# Side-chain replacements in a nanobody against a DUF3447 protein

A helical tyrosine stands out at this site on the DUF3447 domain-containing protein of Trichomonas vaginalis, among a mix of hydrophobic and acidic residues. All structures and binding outcomes here are computed, not measured.

Target sequence: MSECLKYHDPNQVCMEHAIISHNIDFVTFLMNEYKLDISLYHCTVFKNLESFYVYFDQTNDINTCFAYSLKFNVTSLFEYFFSLGADIKAKNDCQQTALHCAADNNSKEMAEFLISHGANVNKKR

Starting nanobody: QVQLVETGGGLVQPGGSLRLSCTASGFEIRRQMLTWYRQAPGKQRELVAVIRPFSGKTNYTDSVRGRFTISRDNTKNMVYLQMNSLKPEDTAVYYCNVLDQNSWGQGTQVTVSS

Predicted complex (target, then binder):
């Protein structure tokens, strides 16, 4: 936490380290006091659900959060965003739809759910 | 260590009210998406209400919107469901949970009957 603050104002690298270390108090401090952005990519790579929830709570970005949610491999989470009216074809920052993420994770259950709700199985790239 | 215990269920007449309580231990509820689910006899468990971690914003299934209110007390580590204008269709076992958790407590029975 304090290493980034010892010498200068915090930057996005400090936020990334806070997410990587799962220091949610530091994540919320950096967001609230310094207006730094929470990277959903780092949340998914480092399995930081708490920071993901902070992002969603602050942005209410249902579609983006839905697209990233499948990277956590938590069925109830993506079903929740879908119940809020998420666009099943929404793309994350890496231009991946929820179906792409389900394929990358070899999640047959999630892929079948997405297909049954109209996801395009023929879109590869 | 994560434990969620539901209380406050009971028998009530149609149009009545009940307040369900959920005591959480082993974690801080302010960091979690907290839910109430219910399961009527012979039915699948269904999501009833959600409260978001930090802002406390809420969402409800259509059948209870305007009648039920989810709330939380972060200092007591408790979640509540205020149920007003109860209908026989609300008869179920009610469960409190964290959205991303697969394990369930015993729940609390709510019976709405004349």
């Amino acid at each position: 936490m304090s290493e980034c603050l010892k010498y200068h104002d915090p930057n996005q690298v400090c936020m990334e380290h806070a997410i990587i270390s799962h220091n949610i108090d530091f994540v919320t401090f950096l967001m609230n006091e310094y207006k730094l952005d929470i990277s959903l990519y780092h949340c998914t790579v480092f399995k930081n659900l708490e920071s993901f929830y902070v992002y969603f709570d602050q942005t209410n970005d249902i579609n983006t959060c839905f697209a990233y949610s499948l990277k956590f491999n938590v069925t109830s989470l993506f079903e929740y965003f879908f119940s809020l009216g998420a666009d099943i074809k929404a793309k994350n920052d890496c231009q991946q739809t929820a179906l792409h993420c389900a394929a990358d994770n070899n999640s047959k259950e999630m892929a079948e759910f997405l297909i049954s709700h109209g996801a395009n199985v023929n879109k590869k790239r | 260590q994560v434990q969620l215990v539901e209380t406050g269920g009971g028998l009530v007449q149609p149009g009545g009210s009940l307040r369900l309580s959920c005591t959480a231990s082993g974690f801080e509820i302010r960091r979690q998406m907290l839910t109430w689910y219910r399961q009527a006899p012979g039915k699948q468990r269904e999501l009833v209400a959600v409260i978001r971690p930090f802002s406390g914003k809420t969402n409800y299934t259509d059948s209870v919107r305007g009648r039920f209110t989810i709330s939380r007390d972060n200092t007591k580590n408790m979640v509540y469901l205020q149920m007003n204008s109860l209908k026989p269709e609300d008869t179920a076992v009610y469960y409190c949970n964290v959205l991303d958790q697969n394990s369930w407590g015993q729940g609390t029975q709510v019976t709405v009957s004349s």

Numbering runs sequentially along each chain, without an antibody scheme. That tyrosine is the target's Y53, initially touched by all three nanobody CDR loops. Replacements always refer to the nanobody, and each design is built on and compared with the best design so far.

## R52K and S55T

Due to R52K and S55T in CDR2, the predicted interaction is undermined. Lysine still touches the target's F56 but loses arginine's hydrogen bond to target N60. Threonine keeps one hydrogen bond to target D57, while the backbone one disappears. These similar side chains may not reproduce the original geometry.

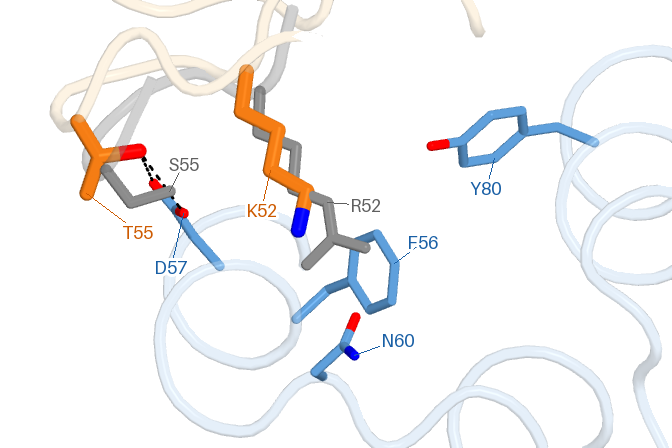
R52K and S55T near target F56, D57 and N60, with old side chains gray, new ones orange and target residues blue. These views use one predicted model apiece and draw its polar contacts as dashes; only those that persist from model to model count as bonds in the text.

## V50T and R52T

The likely effect of V50T and R52T is that binding gets neither stronger nor weaker. T50 meets the target's Y80 as valine did. T52 trades target F56 and N60 for a hydrogen bond to D57, which may compensate.

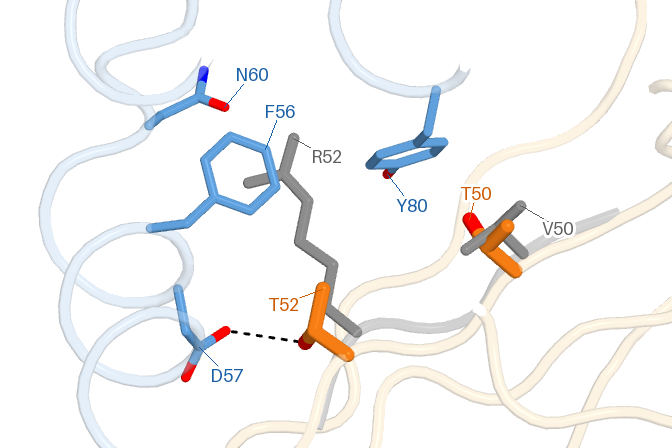
V50T and R52T with target F56, D57, N60 and Y80.

## L99Y and D100E

Per the model, L99Y and D100E in CDR3 probably lower affinity. Tyrosine leaves leucine's contacts with the target's L77 and Y80, lying against V74 and S76 instead. Glutamate loses aspartate's hydrogen bond to target Y53. The larger residues seem to fit poorly.

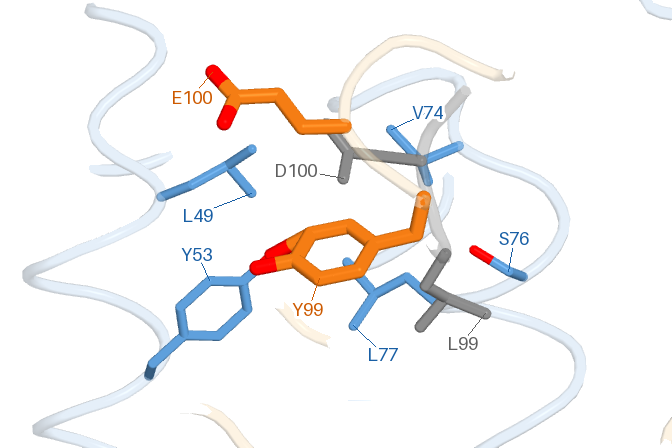
L99Y and D100E near target Y53, V74, S76 and L77, with the old binder overlaid on the new pose.

## R31L and Q32D

The R31L and Q32D variant is predicted to engage the target about as strongly as the starting nanobody. In CDR1, leucine touches the target's I24 and E50 just as arginine did, suggesting these contacts need no positive charge. Neither residue at 32 makes a lasting contact.

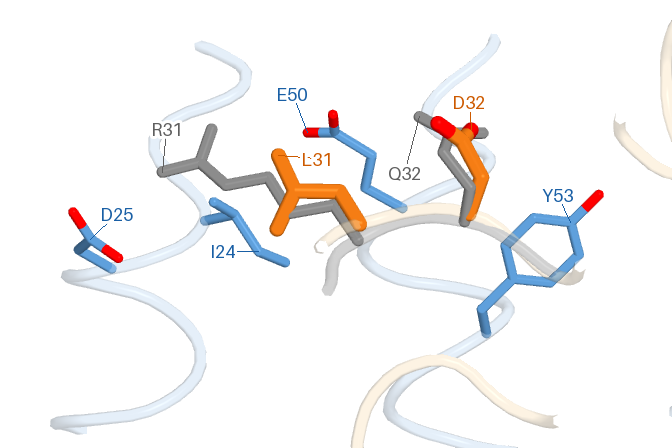
R31L and Q32D with target I24, D25, E50 and Y53.

## F54N and D100G

Due to F54N and D100G, the modelled interaction is reinforced, and both carry forward. Position 54 swaps contact with the target's V54 for a backbone hydrogen bond to D57. Glycine gives up target L49 and the hydrogen bond to Y53, but nanobody Q32 gains one to target E50 and M33 reaches target F56. Smaller side chains may let the loops settle differently.

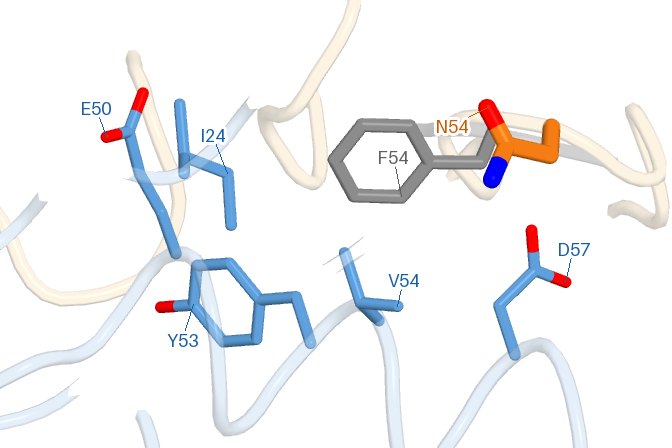
F54N with target Y53, V54 and D57.

## N54H and S55Y

The likely effect of N54H and S55Y is that binding gets weaker. Both original residues hydrogen-bond to the target's D57. Histidine only grazes it, and tyrosine finds no stable partner. Bulky rings may keep this loop from presenting its backbone to the carboxylate.

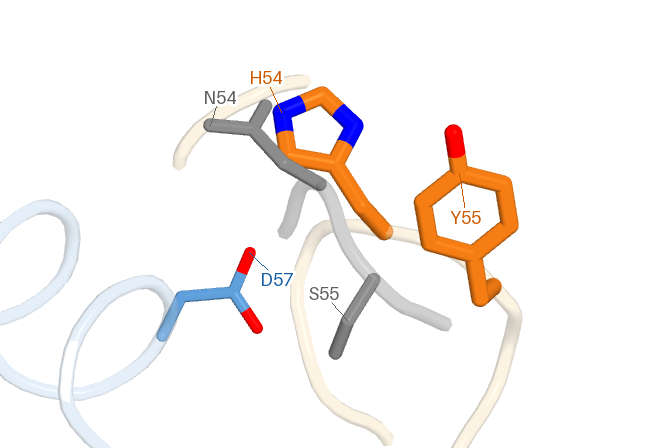
N54H and S55Y beside target D57.

## Q32L and M33I

Per the model, Q32L and M33I probably leave affinity about unchanged. Leucine exchanges the hydrogen bond to the target's E50 for packing against E50 and Y53. The shorter isoleucine keeps target Y53 but loses F56 and Y80. Gains and losses may cancel.

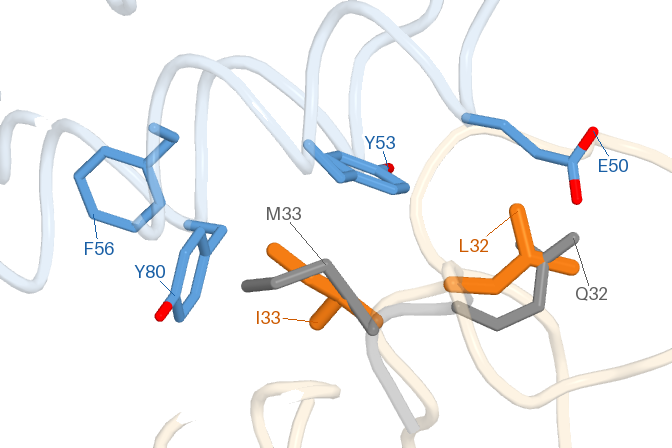
Q32L and M33I with target E50, Y53, F56 and Y80.

## M33I and G100D

The M33I and G100D variant is predicted to engage the target less strongly than the best design so far. Isoleucine again touches only the target's Y53. Aspartate regains target L49 and its hydrogen bond to Y53, while the backbone of nanobody L99 switches its bond from target Y53 to S76. Neither replacement can be blamed alone.

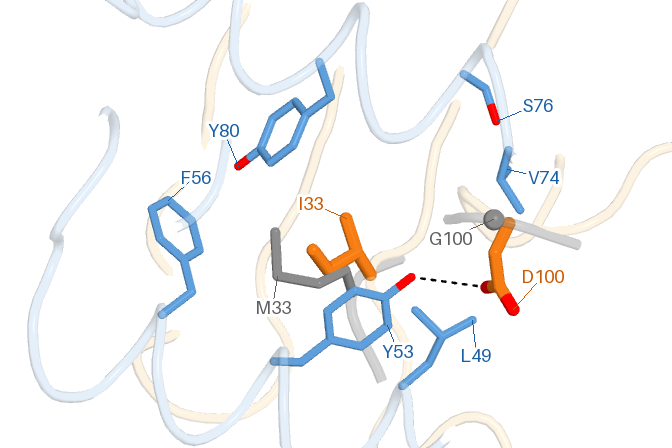
M33I and G100D with target L49, Y53, F56, S76 and Y80.

## E28S and N54L

Due to E28S and N54L, the predicted interaction is reinforced, and both are kept. Leucine retains the backbone bond to the target's D57 and adds hydrophobic contact with its V54. In CDR1, serine merely brushes target E50, where glutamate had no steady contact, though removing negative charge near an acidic surface could also help.

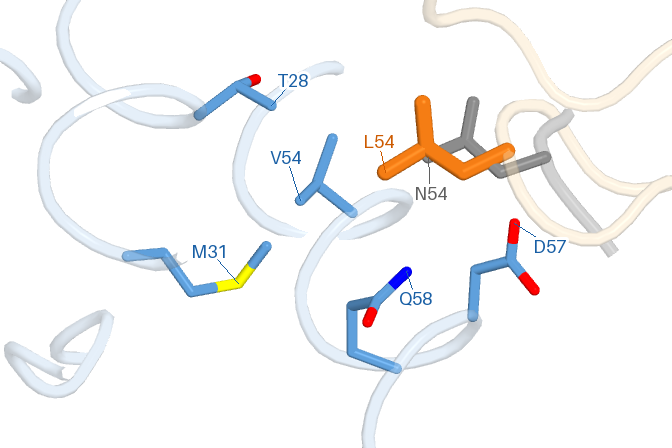
N54L with target V54, D57 and Q58.

## R31Y and M33I

The likely effect of R31Y and M33I is that binding gets stronger, so both carry forward. By now, R31 forms a salt bridge with the target's D25 and a hydrogen bond to its T28. Tyrosine instead hydrogen-bonds to D25 and lies against target I24, T28 and E50, plausibly a good match for this partly polar patch. I33 again retains only target Y53. Its earlier pairings brought no gain, which points toward tyrosine without isolating it.

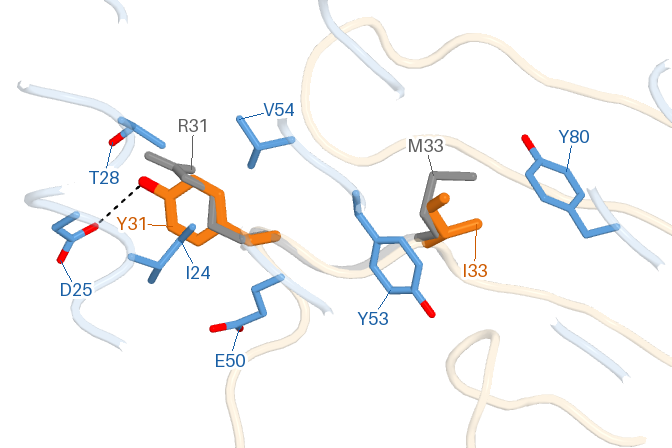
R31Y and M33I with target I24, D25, T28, E50 and Y53.

## V50F and L99K

Per the model, V50F and L99K probably lower affinity sharply. Phenylalanine adds the target's L84 to valine's contact with Y80. Lysine keeps target Y53 and Y80 but loses L77. Placing a charge among these hydrophobic side chains may be costly, although the larger F50 could contribute.

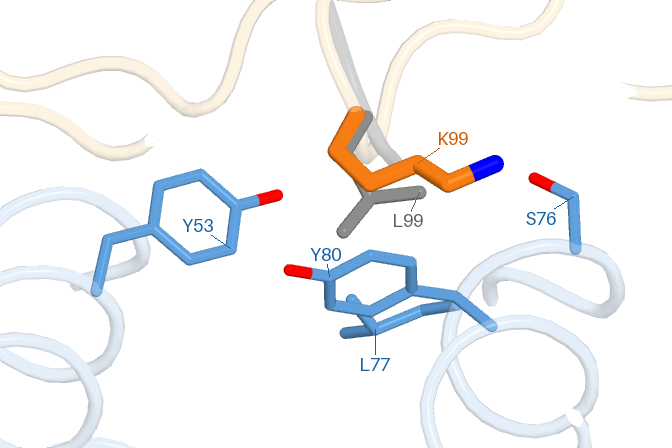
L99K with target Y53, S76, L77 and Y80.

## I33F and R52I

The I33F and R52I variant is predicted to engage the target far less strongly than the best design so far. Phenylalanine extends from the target's Y53 to F56 and Y80. Isoleucine touches target D57 but loses F56 and the hydrogen bond to N60. Unlike the earlier threonine, it offers no substitute bond, though crowding by F33 is also possible.

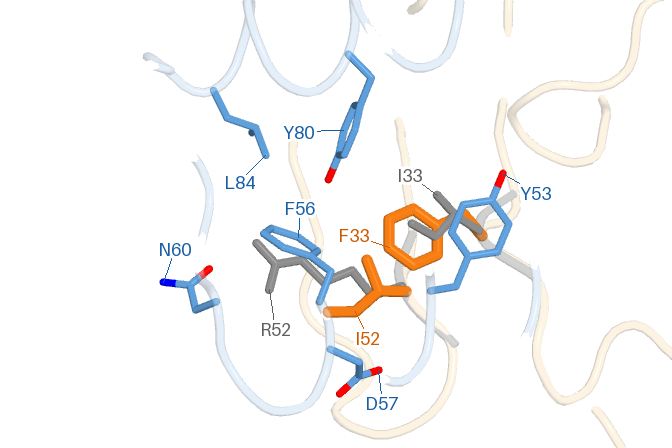
I33F and R52I with target Y53, F56, D57, N60 and Y80.

## V50G and L54P

Due to V50G and L54P, the contacts shift, but predicted binding is essentially undisturbed. Glycine leaves the target's Y80, which nanobody I33 and L47 now touch. Proline, lacking a backbone NH, rests against target D57 without the hydrogen bond, and nanobody Y31 takes over target V54. Neighbors apparently cover the losses.

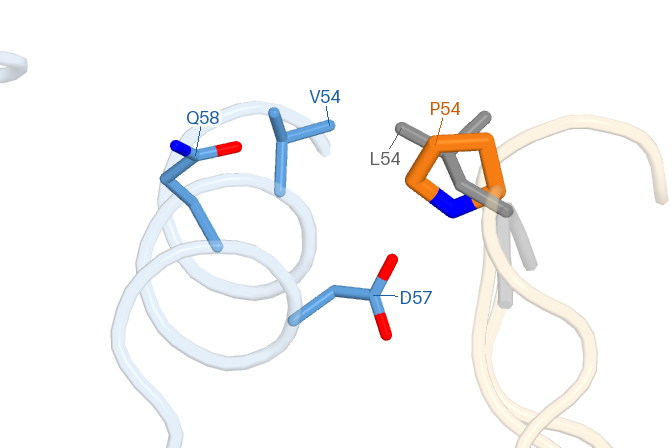
L54P with target V54, D57 and Q58.

## Y31N and R52G

The likely effect of Y31N and R52G is that binding gets much weaker. Asparagine keeps the target's I24 and E50 but loses T28 and the bond to D25. Glycine drops all of arginine's contacts. Nanobody Q32 and L54 also lose their hydrogen bonds, suggesting that both CDR1 and CDR2 loosen.

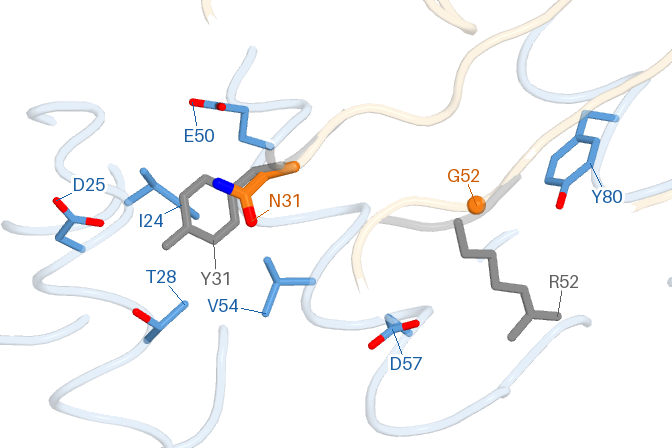
Y31N and R52G with target I24, D25, T28, E50 and D57.

## Q32L and L54I

Per the model, Q32L and L54I probably make little difference to affinity. L32 again trades its hydrogen bond for nonpolar contact with the target's E50 and Y53. I54 preserves leucine's contact with target V54 and backbone bond to D57, so either branching pattern appears to fit.

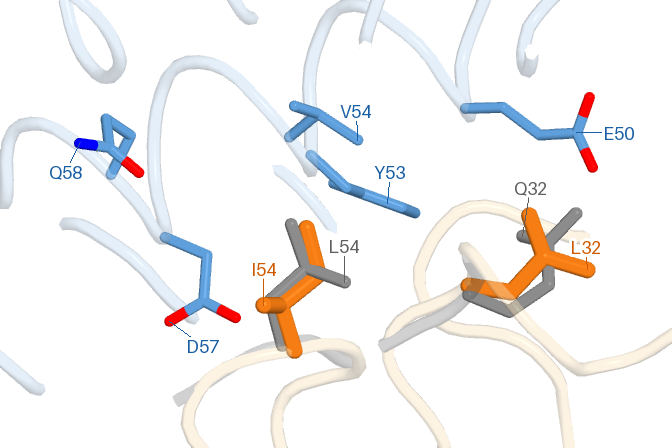
Q32L and L54I with target E50, Y53, V54 and D57.

## L54I and G100D

The L54I and G100D variant is predicted to engage the target about as strongly as the best design so far. Isoleucine again mimics leucine. Aspartate touches the target's L49 and bonds to Y53, while the backbone of nanobody L99 switches to target S76. Aspartate at 100 therefore seems tolerable in this context.

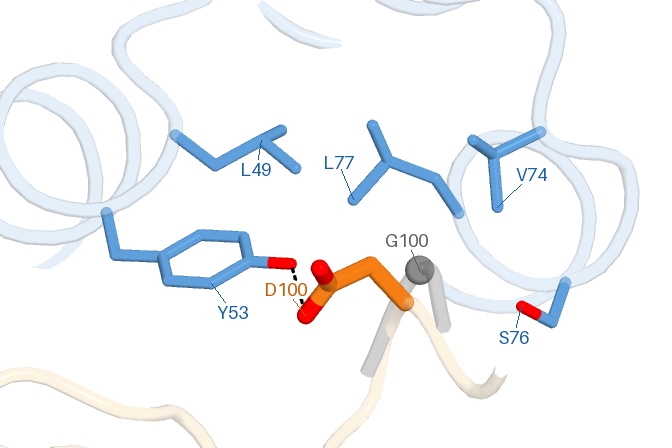
G100D with target L49, Y53, V74, S76 and L77.

## L99K and G100S

Due to L99K and G100S, the predicted interaction is severely undermined. Lysine keeps the target's Y53, L77 and Y80 and adds a hydrogen bond to the backbone of its S76. Serine, like glycine, makes only glancing contact. The local contacts do not explain the drop, but both lysine designs fare poorly, consistent with a penalty for burying charge.

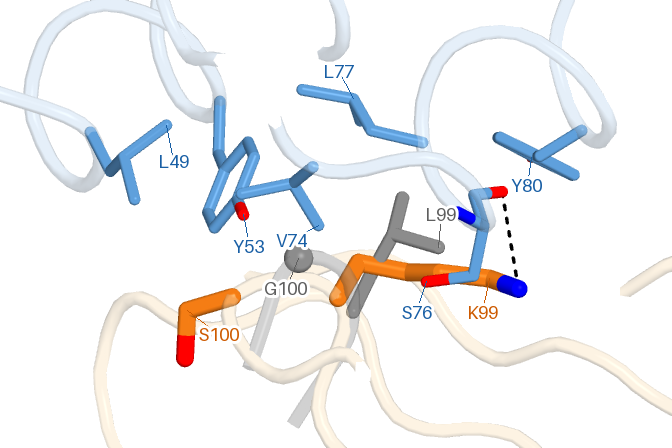
L99K and G100S with target Y53, V74, S76, L77 and Y80.

## What this target wants from a binder

The best design overall comes from the R31Y and M33I step and also carries E28S, F54L and D100G relative to the start. It is predicted to bind far better than the starting nanobody, with a confidently modelled interface.

Final nanobody: QVQLVETGGGLVQPGGSLRLSCTASGFSIRYQILTWYRQAPGKQRELVAVIRPLSGKTNYTDSVRGRFTISRDNTKNMVYLQMNSLKPEDTAVYYCNVLGQNSWGQGTQVTVSS

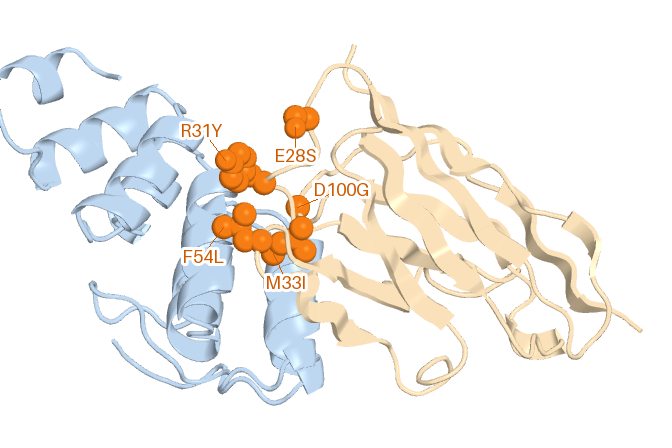
The final complex, with the target pale blue, the nanobody pale orange and side chains that differ from the start as orange spheres.

The predictions favor leucine at nanobody position 99, against the target's Y53, L77 and Y80. At 31, they favor tyrosine, which covers target I24, T28 and E50 while bonding to D25. Position 33 sits against target Y53, where isoleucine suffices.

In CDR2, they favor serine at 55 for hydrogen bonds to target D57, and leucine or isoleucine at 54 to bond to D57 through the backbone while touching target V54. Position 52 appears to need a hydrogen-bonding side chain, with arginine reaching target N60 and threonine a possible alternative. Positions 32, 50 and 100 look more permissive.

The replacements to avoid, with the caveat that all were tested in pairs, are lysine or tyrosine at 99, lysine, isoleucine or glycine at 52, and tyrosine at 55. Phenylalanine at 33 or 50 and asparagine at 31 are also suspect, since each appears only in a design predicted to bind far more weakly.